A phenylalanine in a loop, with lysine and arginine on the strands nearby, marks the site on our target, a TfoX N-terminal domain-containing protein from Rhodobacterales.

The target's sequence: MATDPGFLEFAHDLFAPLGPITTKRLFGGTGLYVGDAMFAAIINDIIYMKADGALIDAYQGEGSEPFSYGSKTGTRVIPGLTSLPEAALDDPEEALTWARKSLICAEETAARKRAKAR

The starting design, a 65-residue minibinder: DDYEDRADDEAQRLLDRLLDEADRRGLSKGEIRRYIDELKRRYSNRFMREVLDILDEMFDLFFGQ

Structure prediction before any mutation:
């Protein structure tokens, strides 16, 4: 399912201060990258932020919920993609604060993958 | 676009199969990681490299890494 172009433009503008954003398909939606670091994804018109460890807990403390989908054996929950808090959708500075944290997480993952490929 | 959709679809199917197999066999995160790494060494064609790169990302997201 393709991401709505207007919603994609909204998310792009929200996160533009992070740097040049490129996109790639992910879980039937659109993954958002700075360089080779996937920091967010848009799936079913919801913005999900990449997170691990304590950052997942921080997001969930603000009402964020993980992405999930139906598989043959039941619902599959993806904790590393957690929704951008509703408050941040109306507050670009708050959204960027979250996004910088998610980008650090994504850059660490990308660095590990580059080191492994050498 | 159709290429990217196919690669994403295939990666998601592989993720689901791997996680189902891990549940049945009691495989650890590390064992699944090694299997993904083995697949990346085995398959060098462009489409499979794309699929396995996406799978790698999906796996990290599933375990919150």
């Amino acid at each position: 399912m393709a991401t709505d172009p207007g919603f994609l433009e909204f998310a792009h503008d929200l996160f533009a201060p992070l740097g040049p954003i490129t996109t790639k398909r992910l879980f039937g939606g659109t993954g958002l990258y700075v360089g080779d670091a996937m920091f967010a994804a848009i799936i079913n018109d919801i913005i999900y932020m990449k997170a691990d460890g304590a950052l997942i807990d921080a997001y969930q403390g603000e009402g964020s919920e993980p992405f999930s989908y139906g598989s043959k054996t039941g619902t599959r929950v993806i904790p590393g993609l957690t929704s951008l808090p509703e408050a941040a959708l109306d507050d670009p500075e708050e959204a960027l604060t979250w996004a910088r944290k998610s980008l650090i997480c994504a850059e660490e993952t990308a660095a590990r993958k580059r080191a492994k490929a050498r | 676009d159709d290429y990217e959709d196919r690669a994403d679809d295939e990666a998601q199917r592989l993720l689901d199969r791997l996680l189902d197999e891990a549940d049945r066999r009691g495989l650890s995160k590390g064992e699944i990681r090694r299997y993904i790494d083995e697949l990346k060494r085995r398959y060098s064609n462009r489409f499979m490299r794309e699929v396995l790169d996406i799978l790698d990302e999906m796996f990290d997201l599933f375990f919150g890494q």

Nothing here is measured in a lab: every structure and outcome is a computer prediction. The binder lays its first and third helices against the target, with that phenylalanine, F27, touched by both. Swapped residues are always the binder's, and the partners they touch are the target's. Each design is compared with the running best, initially the starting sequence.

Q12, on the first helix, rests against the target's F27 and Y69. Is Q12D expected to enhance affinity or reduce it? Reduce it, and greatly. The aspartate only grazes Y69, the binder's D8 and L15 stop pressing on F27, and its D16 loses a hydrogen bond to Y69. The shorter, charged side chain probably cannot reach these rings well.

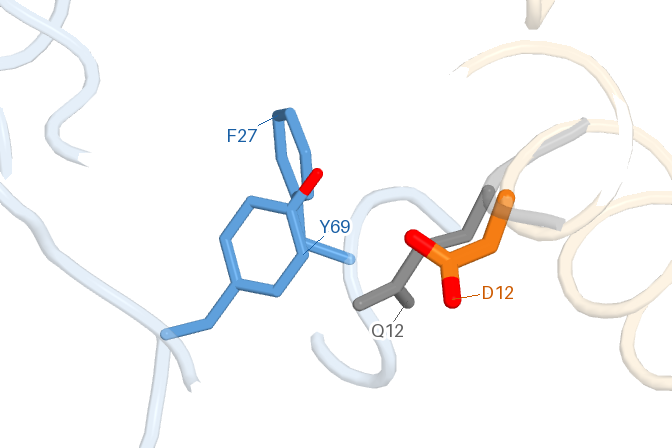
Q12D beside the target's F27 and Y69, with the old side chain gray, the new one orange and target residues blue. Dashes in these pictures mark polar contacts in a single prediction; the text goes by what most predictions agree on, which may be fewer bonds.

D37, on the second helix, forms a salt bridge with the target's K116. True or false: D37G would outperform the running best? False, the two are predicted to roughly tie. Glycine makes no lasting contact, so this outlying bridge seems dispensable. We keep the starting design.

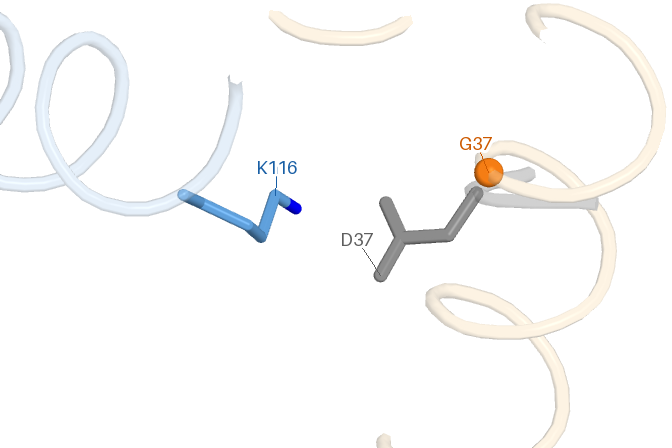
D37G with the target's K116.

I54, on the third helix, leans on the target's K24. With I54F, is binding tightened or loosened? Loosened, by the look of the prediction. The ring touches R25 and L26 as well as K24, yet the design falls behind. The contacts don't explain why, though the bulk may sit awkwardly against this strand.

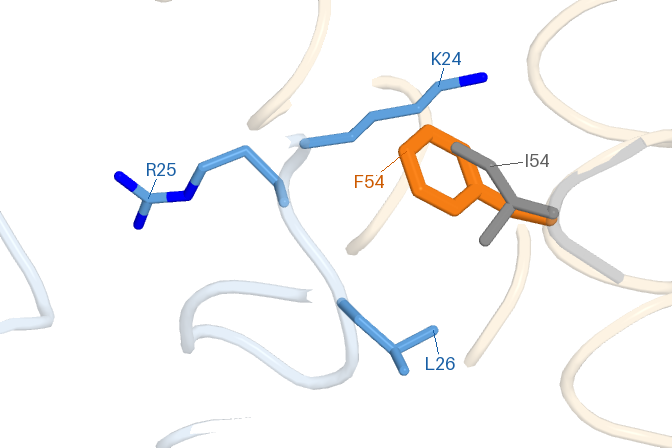
I54F with the target's K24, R25 and L26.

Take L19E, M58W and F62I together. L19 lies against the target's R76, M58 against L26 and F27, and F62 against R76 and I78. Is this design predicted to bind worse than the running best? Yes, far worse. E19 bridges to R76 and W58 extends to F67, Y69 and I78, but I62 lets go of I78. The binder shifts, and its D16 loses the hydrogen bond to Y69. Tryptophan may crowd the interface, though no swap can be singled out.

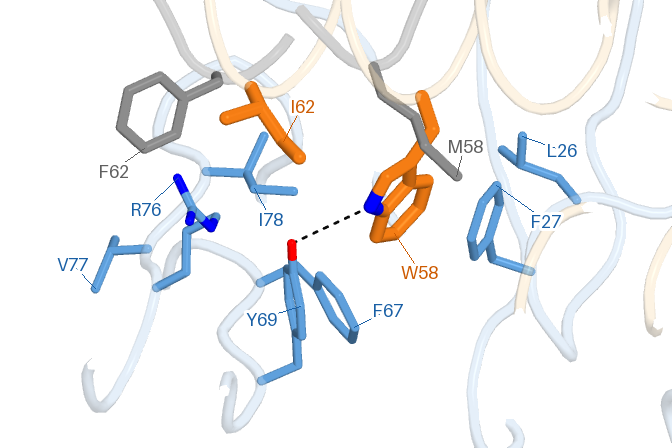
M58W and F62I with the target's L26, F27, F67, Y69, R76 and I78.

D23 only brushes the target's R76, I54 leans on K24, and F62 covers R76 and I78. Is combining D23Q, I54W and F62M bad news for binding? Yes, predicted binding suffers badly. Q23 has no stable partner, W54 adds R25, and M62 keeps the old partners, while the binder's L15 comes off F27. Bulk at 54 is again a suspect, but it shares the suspicion with the other swaps.

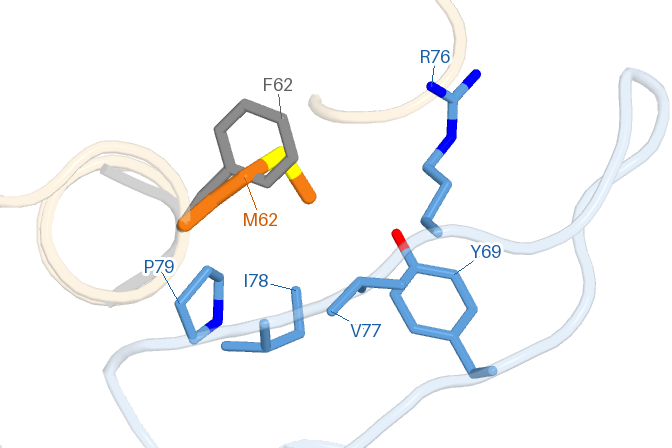
F62M with the target's Y69, R76 and I78.

E57 rests on the target's M38 and forms salt bridges with K50 and K113. D60 also pairs with K113, while Q65 skims K50, D52, T109 and R112. Do E57F, D60E and Q65R together weaken the binder's hold? Yes, the predicted hold is much reduced. No reliable bound arrangement emerges, so we have no new contacts to read. Removing an acid and adding a base plausibly suits this lysine-rich patch poorly.

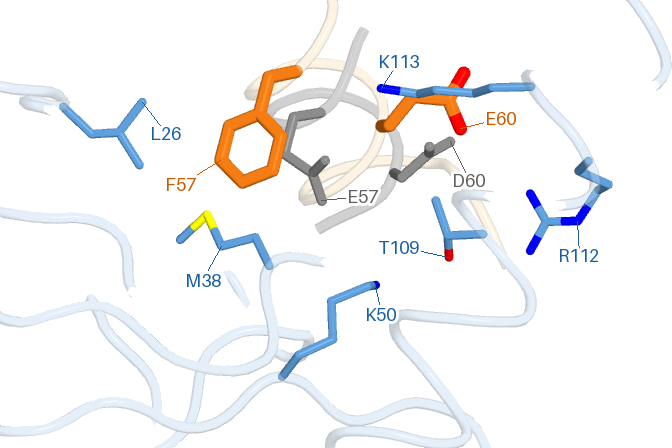
E57F and D60E with the target's M38, K50, R112 and K113.

L19, on the first helix, lies against the target's R76. Should we expect L19G to raise affinity or lower it? Lower it, sharply. The binder can no longer be placed with confidence. Glycine offers no side chain to meet the arginine and tends to destabilize helices, and either could be responsible.

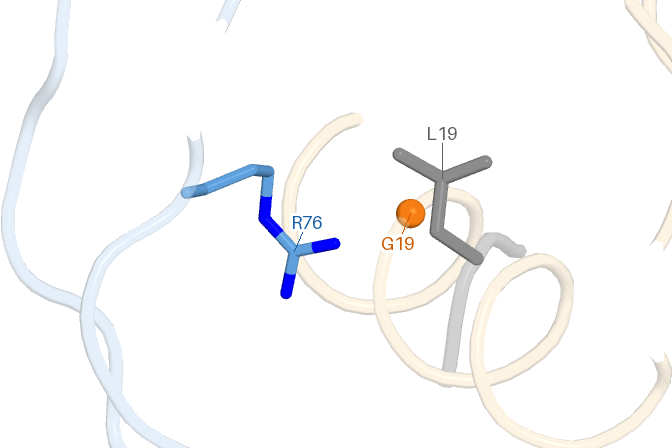
L19G with the target's R76.

D23, further along that helix, makes only glancing contact with the target's R76. True or false: D23A would beat the running best? True, it is predicted to. Alanine has no steady partner on the target, so contacts don't account for the gain. It does favor a helix more than aspartate, which may steady the binder. D23A is carried forward in the new running best.

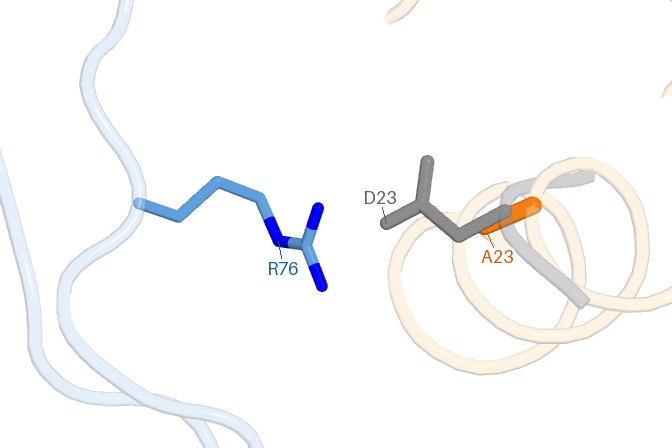
D23A with the target's R76.

M58 nestles against the target's L26 and F27. Does M58Y tighten binding or loosen it? The prediction is much looser binding. Tyrosine keeps both partners and adds a hydrogen bond to the F27 backbone, but the binder's Q12 slips off Y69. A rigid ring probably fits less well here than flexible methionine, which would also square with the tryptophan design.

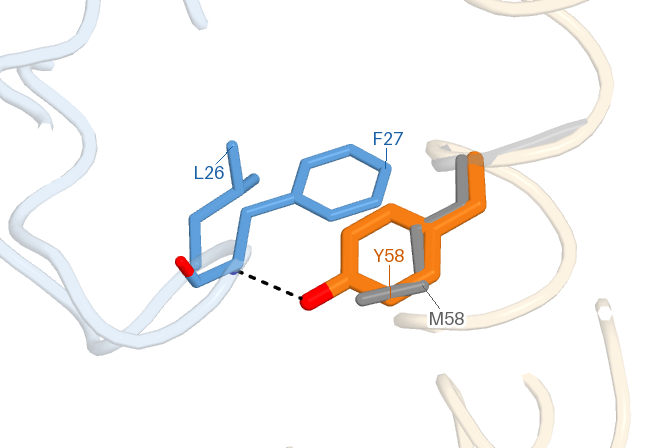
M58Y with the target's L26 and F27.

D8 sits against the target's R25, L26 and F27 and hydrogen-bonds to the backbone of F27 and G28. The binder's E50 bridges to K24, and its D56 both touches and bridges to K113. Is a design with D8E, E50D and D56Q worse at binding? Yes, far worse in the prediction. E8 keeps the old contacts, but D50 loses K24, Q56 hardly reaches K113, and the binder's D60 loses its K113 bridge too. The lost charge pairs are a plausible cause, though the swaps are not separated.

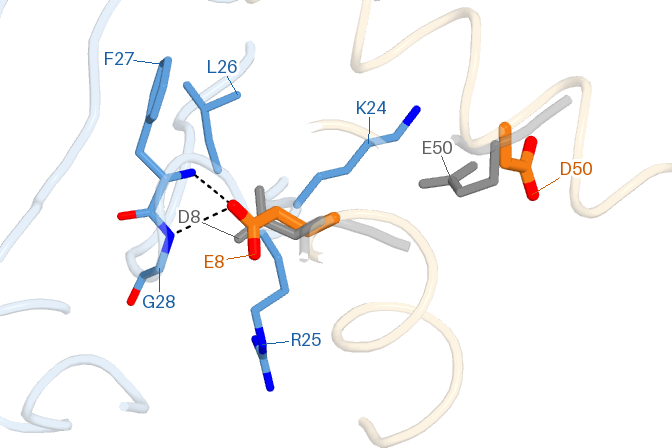
D8E and E50D with the target's K24, R25, L26, F27 and G28.

L61 fits among the target's M38, K50, G80 and L81, and its backbone hydrogen-bonds to that of G80. Is L61I bad news? Yes, predicted binding suffers. Isoleucine keeps G80, L81 and the hydrogen bond, but trades M38 and K50 for F27 and I78. It branches closer to the backbone than leucine, and that shape probably fills this hollow less well.

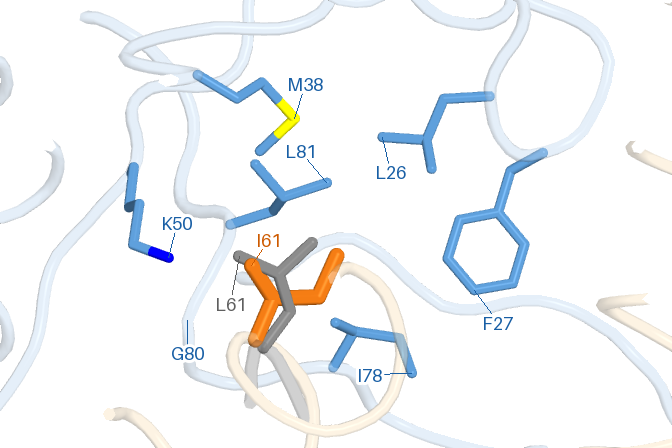
L61I with the target's F27, M38, K50, I78, G80 and L81.

D16 touches the target's Y69, hydrogen-bonds to it, and forms a salt bridge with R76. Does D16K lessen the binder's grip? Yes, the modelled grip is far weaker. Lysine lies along Y69 and S71 without either polar link, and the binder's D20 also loses its bridge to R76. A positive charge is likely unwelcome where acids had been pairing with the arginine.

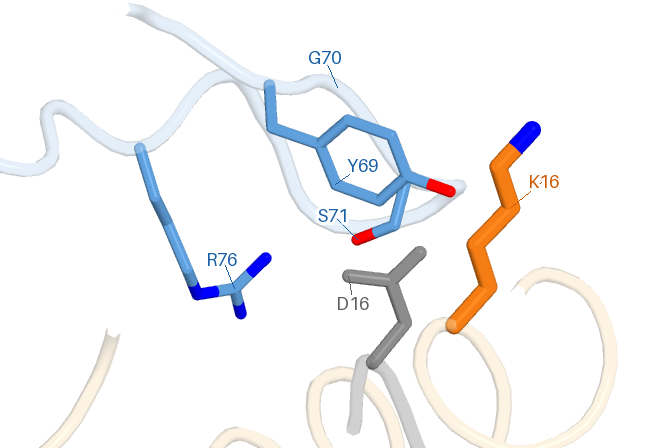
D16K with the target's Y69, S71 and R76.

Consider D8S, I54N and L61V. D8 holds the target's stretch from R25 to G28, I54 just grazes R25 and L26 in the running best, and L61 sits among M38, K50, G80 and L81. Is affinity expected to rise or fall? To fall steeply. S8 retains only R25 and the F27 backbone bond, and N54 makes faint contact. V61 changes partners just as isoleucine did, while the binder's E57 loses M38 and K50. Shortened side chains at 8 and 61 may both contribute.

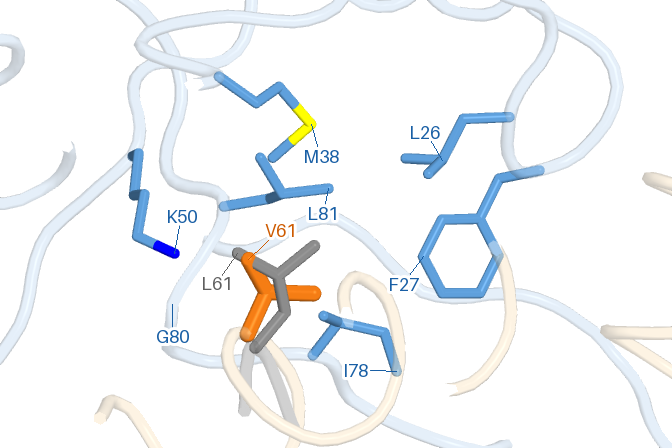
L61V with the target's F27, M38, K50, I78, G80 and L81.

D20 hydrogen-bonds to the target's T73 and bridges to R76. M58 meets L26 and F27, and F62 meets R76 and I78. True or false: D20W, M58A and F62E together would outperform the running best? False, they are predicted to fall far short. W20 merely rests on T73, A58 reaches only F27, and E62 leaves R76, keeping I78 and hydrogen-bonding to Y69. The binder's Q12 and D16 both come away from Y69. The combined loss of nonpolar packing and a salt bridge probably explains the drop.

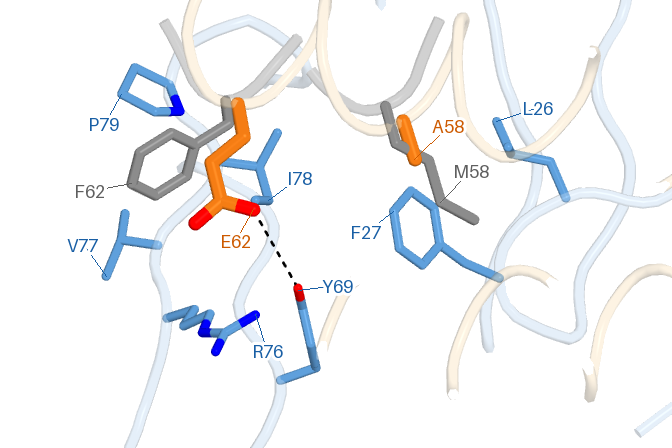
F62E and M58A with the target's L26, F27, Y69, R76 and I78.

Return to D8, tucked against the target's R25, L26 and F27 and bonded to the backbone of F27 and G28. With D8F alone, is binding tighter or looser? Far looser, as computed, with no trustworthy placement of the binder. Phenylalanine cannot accept hydrogen bonds from the loop's backbone as aspartate can, and is probably too large for the spot.

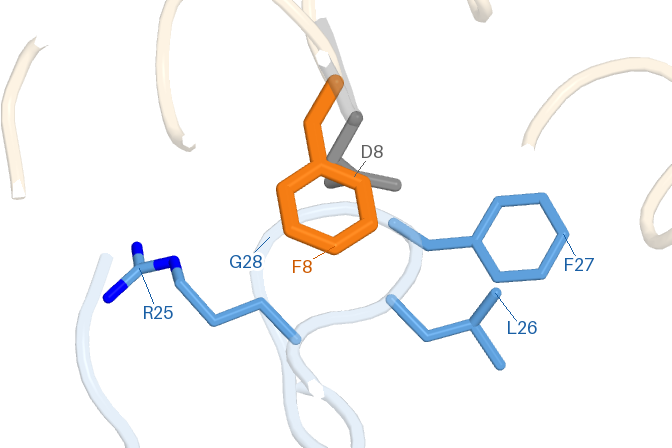
D8F with the target's R25, L26, F27 and G28.

Q12 rests against the target's F27 and Y69. In the binder's loops, Y43 has no regular contact with the target, and G64 skims A51, D52, G53, I56 and G80. Is a design with Q12R, Y43A and G64P predicted to bind worse? No, better. R12 keeps Y69 but not F27, and A43 stays out of contact. P64 settles against the target's D52, I56, P79 and G80, and the binder's Q65 gains backbone hydrogen bonds with D52 and G53. Proline may stiffen the tail in a useful shape, but we cannot credit it alone. All three swaps join the running best.

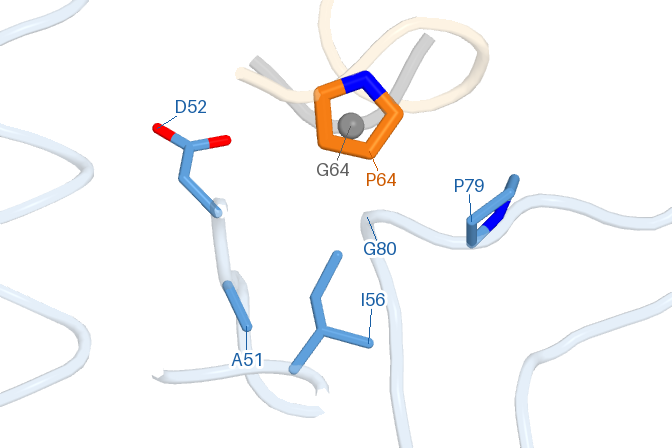
G64P with the target's A51, D52, I56, P79 and G80.

D8 still holds the target's R25 to G28, R12 lies on Y69, and E57 touches M38 while bridging to K50 and K113. Are D8R, R12D and E57T together bad news? Yes, predicted binding drops heavily, and the model finds no convincing way to seat the binder. Two acids facing basic residues are gone, and aspartate has already fared poorly at 12, so several causes are possible.

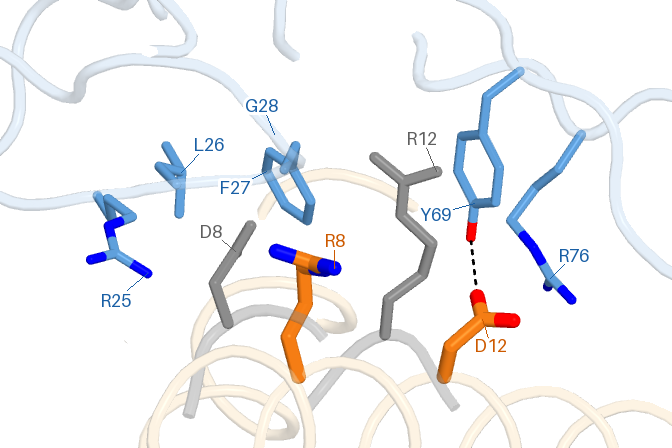
D8R and R12D with the target's R25, F27, G28, Y69 and R76.

What about D8R by itself, replacing the aspartate that touches the target's R25, L26 and F27 and bonds to the F27 and G28 backbone? Is the hold reduced? Yes, the predicted hold is greatly reduced. Arginine still touches R25 and L26, but loses the backbone bonds and brings its positive charge close to R25. The binder's L15 also leaves F27. Repulsion and lost hydrogen bonds probably act together.

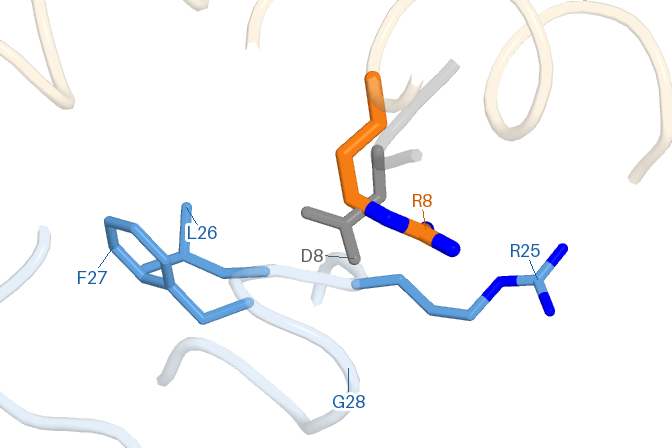
D8R with the target's R25, L26, F27 and G28.

The best design overall carries Q12R, D23A, Y43A and G64P. It is predicted to bind better than the start, and its interface is modelled with confidence.

Its sequence: DDYEDRADDEARRLLDRLLDEAARRGLSKGEIRRYIDELKRRASNRFMREVLDILDEMFDLFFPQ

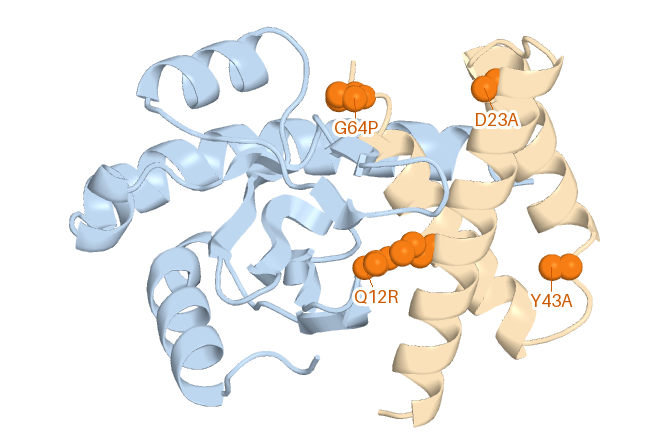
The final complex, with the target pale blue, the binder pale orange and side chains that differ from the start as orange spheres.

What does this target want from a binder? The predictions favor acids facing its basic rim: aspartate at 8 for the backbone of the target's F27 and G28, and aspartate at 16 for Y69 and R76. The binder's D20, E50, D56, E57 and D60 also face arginine or lysine, though they are changed only in combinations. Its D37 appears optional.

Within that rim, the predictions favor well-fitted nonpolar side chains on the binder: L19 against the target's R76, I54 by K24, M58 on L26 and F27, L61 between M38 and L81 and, less certainly, F62 on I78. Position 12 seems to need a long side chain that reaches the target's Y69. Alanine is favored at 23, and proline at 64 comes recommended as part of a set with R12 and A43.

They argue against a positive charge at 8 or 16, aromatic rings at 8, 54 or 58, aspartate at 12, glycine at 19, and branching next to the backbone at 61.